The binder covers a largely hydrophobic surface on a polyketide cyclase/dehydrase from Thermomonosporaceae. Most of this surface is a helical stretch rich in leucine and alanine, with arginines toward its ends, and nearby strand and loop residues extend the patch. The binder is a 93-residue minibinder with four helices. Every structure and every effect on binding described here comes from computation, and none has been measured.

Target sequence: MSRVAVSAQAVSTASAERLFAVLTDWPRHGEWMPFTRAEGGQGVGAELRGWTGIGPVGFLDTMVITEWTPGRRVAVRHTGRLVRGEAYFETAPLPAGGTVVWAERLELPLGPLGRAGWLLIGPLVRALMRLGLRRLARLAERDEGAAPPGRAR

Starting binder: MSPEKEFLLVLLEASEAFDEILDEIESGEPSPESLRRLSRLFRKLAKAAPKVDKDDPEFVEILREIIESGEAPPGVRARIAEIIKRRVERRRR

The predicted pose of the binder on its target:
Amino acid sequence: MSRVAVSAQAVSTASAERLFAVLTDWPRHGEWMPFTRAEGGQGVGAELRGWTGIGPVGFLDTMVITEWTPGRRVAVRHTGRLVRGEAYFETAPLPAGGTVVWAERLELPLGPLGRAGWLLIGPLVRALMRLGLRRLARLAERDEGAAPPGRAR
Amino acid sequence: MSPEKEFLLVLLEASEAFDEILDEIESGEPSPESLRRLSRLFRKLAKAAPKVDKDDPEFVEILREIIESGEAPPGVRARIAEIIKRRVERRRR
Repeated sequence: MSRVAVSAQAVSTASAERLFAVLTDWPRHGEWMPFTRAEGGQGVGAELRGWTGIGPVGFLDTMVITEWTPGRRVAVRHTGRLVRGEAYFETAPLPAGGTVVWAERLELPLGPLGRAGWLLIGPLVRALMRLGLRRLARLAERDEGAAPPGRAR
Repeated sequence: MSPEKEFLLVLLEASEAFDEILDEIESGEPSPESLRRLSRLFRKLAKAAPKVDKDDPEFVEILREIIESGEAPPGVRARIAEIIKRRVERRRR
């Protein structure tokens, strides 16, 4: 009833495995996604905690990992008071790199207020997700270019 | 000014800023200034939101009008801004 879906995707010259590795290195989350920090574990059943905030004002986004396919997919359930629903990231190979998809299915709080809020904020949320994924792609690409002697670029 | 009207005025400011930020994101990277503006607006909303009576009749009516307008074709944010200006921001005339 008061659920919404939003998604974004990006393409990268980095491999799907590299994209997934950077994506799931939770302490690095703030390097690519604005206003956020994260920590957590790996694998099904592990907990994740994300903070979204501006200065001293913010909220805690708690999650449990519900699916984990190394190098390809992580899915979570949002378990907090403010953010509830399901989300996943999925990477896939391309001939010369990989793709990453980020999808959210969120339960809107507060009835009509939540619905009206989403009409205003939803497009910005999607844009920030797209920006985040573009930054993630570039971060993964830079890691490849900076590190391995055996890489041809 | 009531907490509900204060919240809607901050929401109006946010709506106008969001259009500008979306343009920057679509054309490249948002500027550091745009990100700071976004941070400031979220802080204002966070301070205003707890004070709102979500069952206030006038507030609910404005929200209903916003929802009905937002289910129409493109331009949703502009229509939201117009509703808020019409119902809340009229400070001169």

In the starting model, binder helix 1 lays F7, L11, F18, L22 and I25 along the target from L113 to L128, and the following loop meets target R134 and R135. Helix 2 reaches target F35 and I54, helix 3 covers the region around target P112 and A116, and helix 4 rests on target L119 and L120. Each trial alters the incumbent, meaning the best design so far, and is judged against it.

Trial 1 combines L11F, K54R and I67F. Binder L11 rests on target L120, the loop residue K54 on target L110, and I67 among target P112, R115, A116 and L119. The combination is predicted to be damaging. No reliable bound arrangement emerges, so the new contacts are unknown, but the two aromatic rings may be too bulky for sites that held aliphatic side chains.

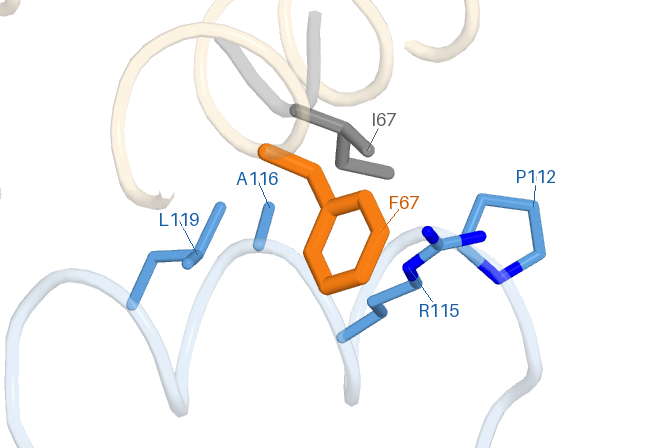
I67F laid onto the earlier design's pose, with the old side chain in gray, the new one in orange and target P112, R115, A116 and L119 in blue. Each close-up shows one of several predicted models, with close polar atoms joined by dashes; some don't hold up in repeat predictions, and the text doesn't count them.

Trial 2 introduces P30W, L35Y and E71W. In the binder's loops, P30 lies against target L131 and E71 forms a salt bridge with target R115, while L35 in helix 2 grazes target F35 and R135. The prediction is that these changes are damaging. The variant cannot be placed with confidence. Losing a loop-stiffening proline, losing a charge pair and adding three large rings could each contribute.

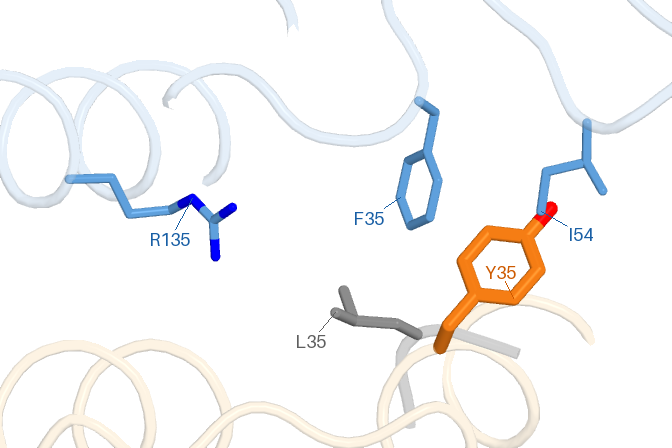
L35Y beside target F35, I54 and R135.

Trial 3 makes L22F and I25P in helix 1. Binder L22 touches target P123 and L124, and I25 touches target A127 and L128 while its backbone hydrogen-bonds to target R134. This pair is predicted to be damaging, and it leaves the binding pose uncertain. Proline lacks the amide hydrogen that a helix uses, so it may distort this segment, although the phenylalanine could also be responsible.

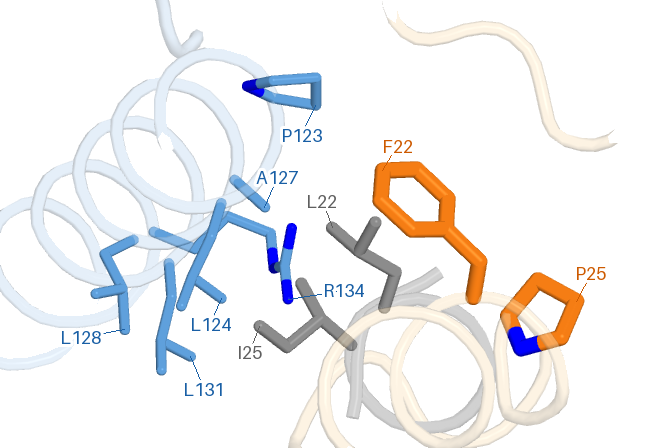
L22F and I25P laid onto the earlier design's pose, with target P123, L124, A127, L128, L131 and R134.

Trial 4 pairs L22A with K54E, replacing the binder leucine on target P123 and L124 and the lysine on target L110. The computed effect is damaging, with no dependable complex to inspect. Alanine probably gives up hydrophobic packing, and glutamate both shortens the lysine's hydrocarbon stem and reverses its charge.

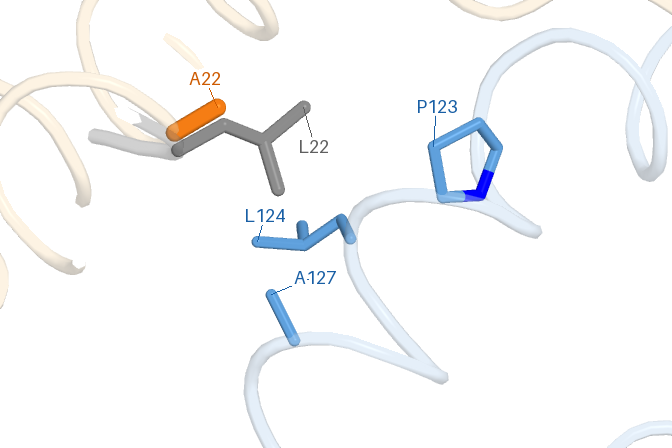
L22A near target P123, L124 and A127.

Trial 5 is the single change R77K in helix 4, where the arginine lies against target L120 and hydrogen-bonds to its backbone. It is predicted to be damaging, and the binder's placement becomes unclear. Lysine keeps the positive charge, which suggests that arginine's reach or its flat hydrogen-bonding head matters in this design.

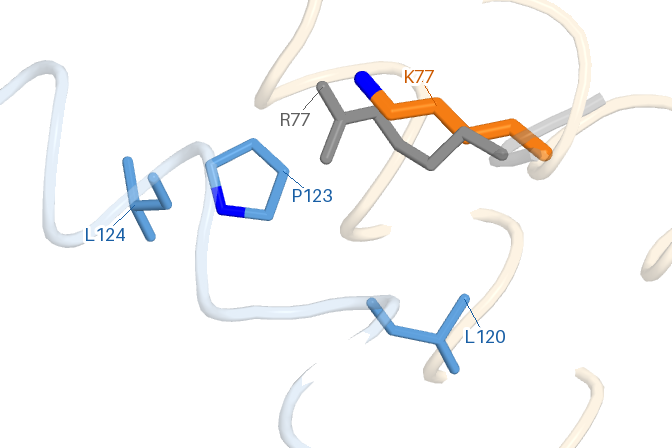
R77K with target L120, P123 and L124.

Trial 6 couples S39Y with R77P. Binder S39, in helix 2, touches target I54, and R77 holds target L120 as just described. Together they are predicted to be tolerated, about level with the incumbent, which stays. Y39 packs against target F35 and I54 and hydrogen-bonds to the I54 backbone. P77 has no lasting contact, and binder F18 and I80 both lose target L120. A gain at the tyrosine may offset a loss around helix 4.

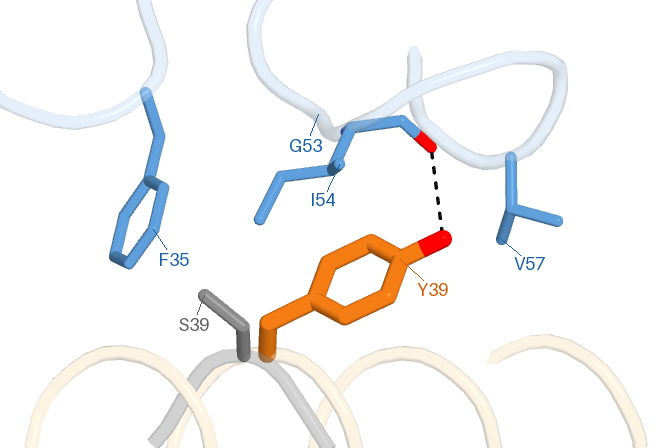
S39Y among target F35, G53, I54 and V57.

Trial 7 joins I67F to R77M, altering the isoleucine that sits on target P112, R115, A116 and L119 and the arginine on target L120. Modelling finds the pair damaging and yields no trustworthy pose. Methionine cannot donate arginine's hydrogen bond, and the ring may crowd helix 3 against the target, but their effects cannot be separated.

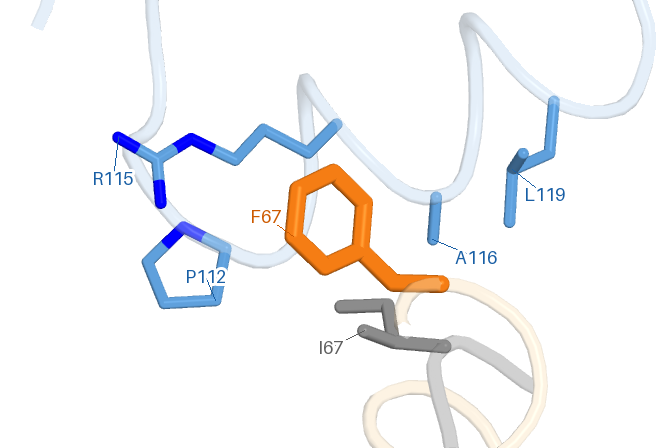
I67F facing target P112, R115, A116 and L119.

Trial 8 makes S34T in helix 2 and R64N in helix 3. Neither original residue contacts the target consistently. The pair is predicted to be strongly advantageous, and the variant becomes the incumbent. T34 still has no steady contact and N64 only brushes target P112, so the contacts do not explain a gain this large. An effect on the binder's own conformation is possible.

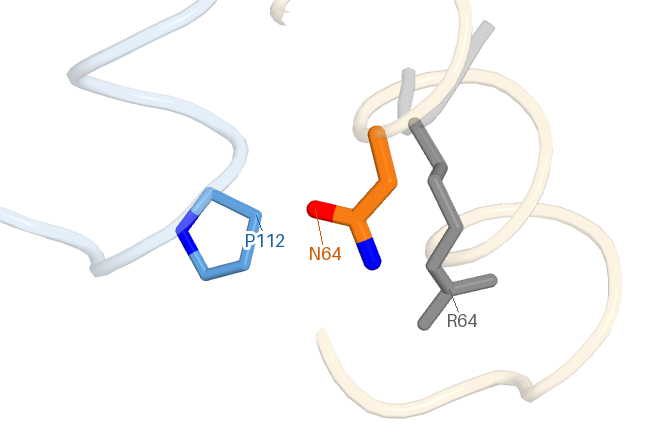
R64N next to target P112.

Trial 9 tests E29Y in the loop after helix 1. In the new incumbent, this glutamate forms salt bridges with target R135 and R138. Replacing it is predicted to be damaging. Y29 finds no stable partner and the binder shifts: its F18 trades target L120 and I121 for P123, its L22 loses P123, and its R36 and R43 reach target I54 and G58, respectively. A neutral ring apparently cannot replace a carboxylate in anchoring the loop to these arginines.

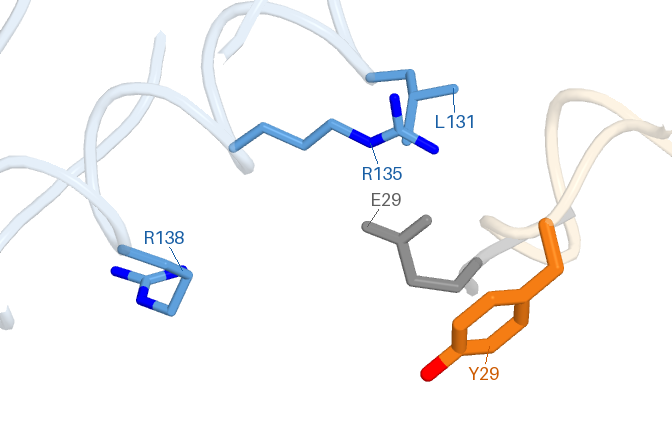
E29Y with target L131, R135 and R138.

Trial 10 brings together V60F in helix 3 and I80E in helix 4. In the incumbent, V60 makes only glancing contact with target P112, as does I80 with target L119. The predicted outcome is severely damaging, and no convincing pose remains. A charge beside the target's leucines could be costly, and either change might disturb packing among the binder's helices.

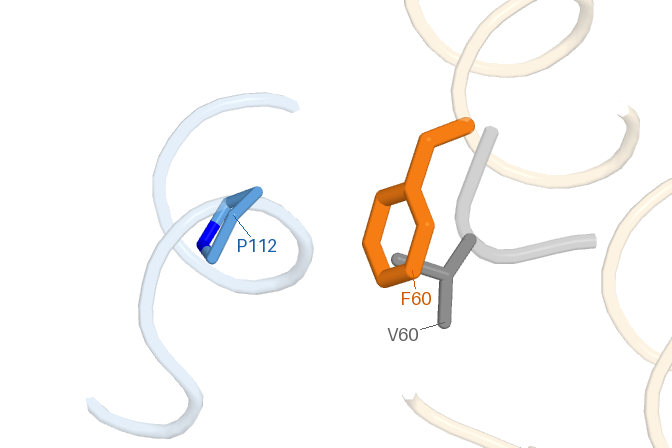
V60F beside target P112.

Trial 11 changes only the helix 1 leucine that rests on target L120, as L11M. This is predicted to be advantageous and is carried forward. M11 touches the same target leucine, so no new partner accounts for the gain. Methionine is hydrophobic but unbranched and flexible, and it may settle more comfortably into the space.

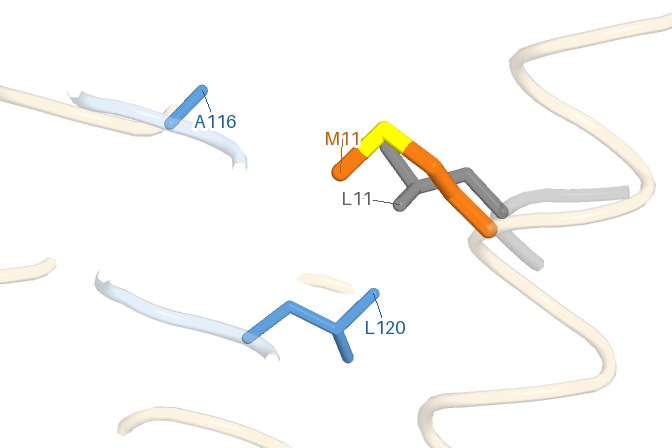
L11M near target A116 and L120.

Trial 12 applies A46I in helix 2 and F59R in helix 3. Binder A46 just reaches target V57, and binder F59 lies on target L113. In the prediction, the pair is severely damaging. I46 now meets G58 and F59 of the target, while binder R59 holds no steady contact. The pose moves, bringing binder M11 onto target G117 and I121 and binder K47 onto target V57, but separating binder F18, F42 and L63 from target L120, L124 and A116, respectively. The added contacts seem a poor exchange for the lost hydrophobic packing.

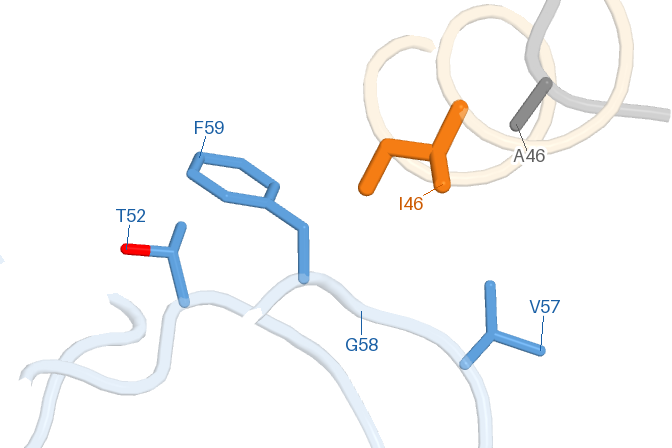
A46I with target T52, V57, G58 and F59.

Trial 13 is K5M, near the start of helix 1, where the lysine has no persistent contact with the target. The change is predicted to be severely damaging, and the complex can no longer be modelled reliably. Interface contacts offer no explanation. Perhaps the lysine helps stabilize the binder's own fold.

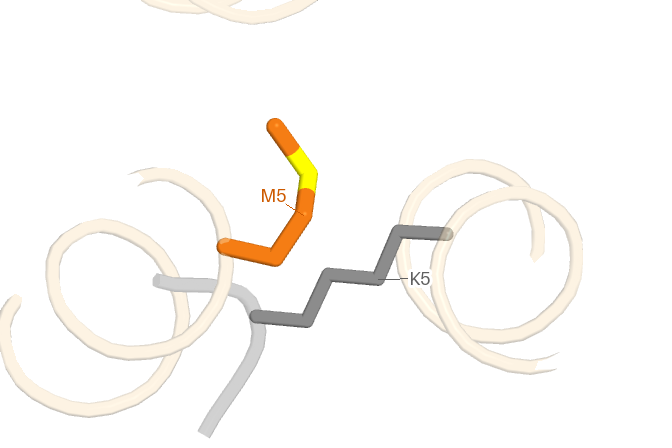
K5M, with no target residue close enough to be drawn.

Trial 14 combines I25W and L38F. Binder I25 now sits on target A127 and L131, with its backbone bonded to target R134, and L38 in helix 2 nestles among target F35, L124 and L128. A severely damaging effect is predicted. In a shifted pose, W25 contacts target P34, F35, L131 and R135, without the bond to R134, and F38 moves to target I54. Binder F18, L22 and E26 lose target L120, P123 and A127, respectively. The larger rings probably lever helix 1 out of position.

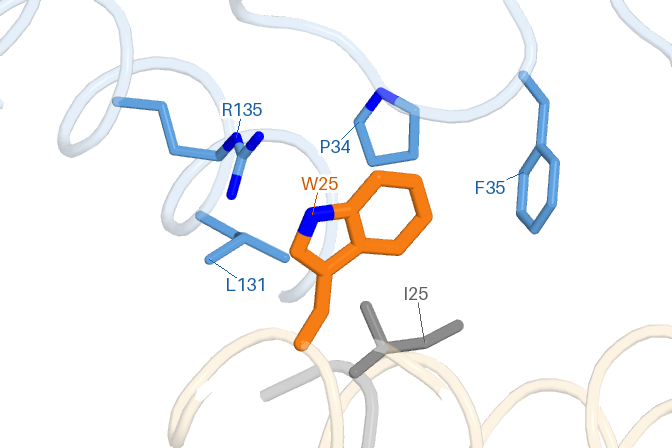
I25W with the old binder laid onto the new pose, showing target P34, F35, L131 and R135.

Trial 15 makes R36E and F42L in helix 2 and A72G in a loop. Of the original residues, only F42 has a steady contact, with target L124. The set is predicted to be advantageous, and all three changes enter the incumbent. L42 lightly touches target F35 and L124, E36 and G72 have no regular partners, and binder V76 gains contact with target L119. A smaller side chain or a more flexible loop might let helix 4 settle closer, but no single change can be credited.

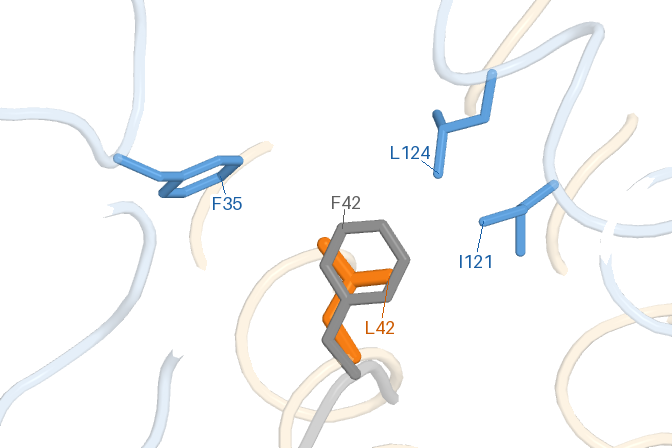
F42L beside target F35, I121 and L124.

Trial 16 pairs R43V in helix 2 with L63V in helix 3. Binder R43 leans on target V57, and L63 spans target P112, L113 and A116. The two are predicted to be damaging, so the incumbent stands. V43 touches target V57 and G58, while V63 keeps target P112 and L113 but misses A116. Binder M11 also loses target L120, and V76 loses target L119. Valine may be too short at position 63, and its branching near the backbone suits helices poorly.

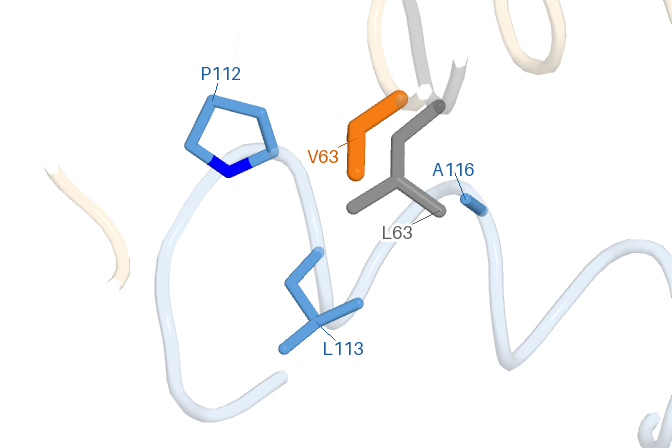
L63V facing target P112, L113 and A116.

The best design overall is the one from trial 15, carrying L11M, S34T, R36E, F42L, R64N and A72G. Relative to the start, these changes are together predicted to be strongly advantageous, and the interface is modelled with confidence.

Final binder: MSPEKEFLLVMLEASEAFDEILDEIESGEPSPETLERLSRLLRKLAKAAPKVDKDDPEFVEILNEIIESGEGPPGVRARIAEIIKRRVERRRR

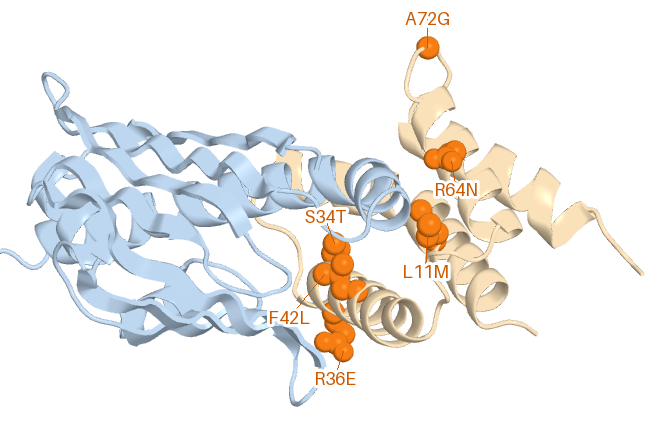
The whole final complex, with the target in pale blue, the binder in pale orange and the side chains that differ from the start as orange spheres.

The predictions favor a binder that covers the target's leucine-rich helical surface with well-fitted hydrophobic side chains. Binder M11, F18, L22, I25 and L38 cover the stretch from target L120 to L131, with methionine preferred to leucine at position 11. Binder F7, F59, L63, I66 and I67 cover target P112 to A116, and V76, R77 and I80 close over target L119 and L120, with arginine preferred to lysine at 77. The target's arginine-rich end calls for acids and backbone carbonyls: binder E29 pairs with target R135 and R138, E26 pairs with target R130, and the backbone at I25 and G28 bonds to target R134.

The predictions argue against trading the acid at binder position 29 for a neutral ring. On the less direct evidence of combined changes, they also disfavor aromatic bulk at binder positions 22, 25, 38 and 67, shorter side chains at 22 and 63, proline at 25, and charges at 59 and 80. Positions with little or no contact deserve care as well, since the models favor keeping binder K5 and adopting T34 together with N64.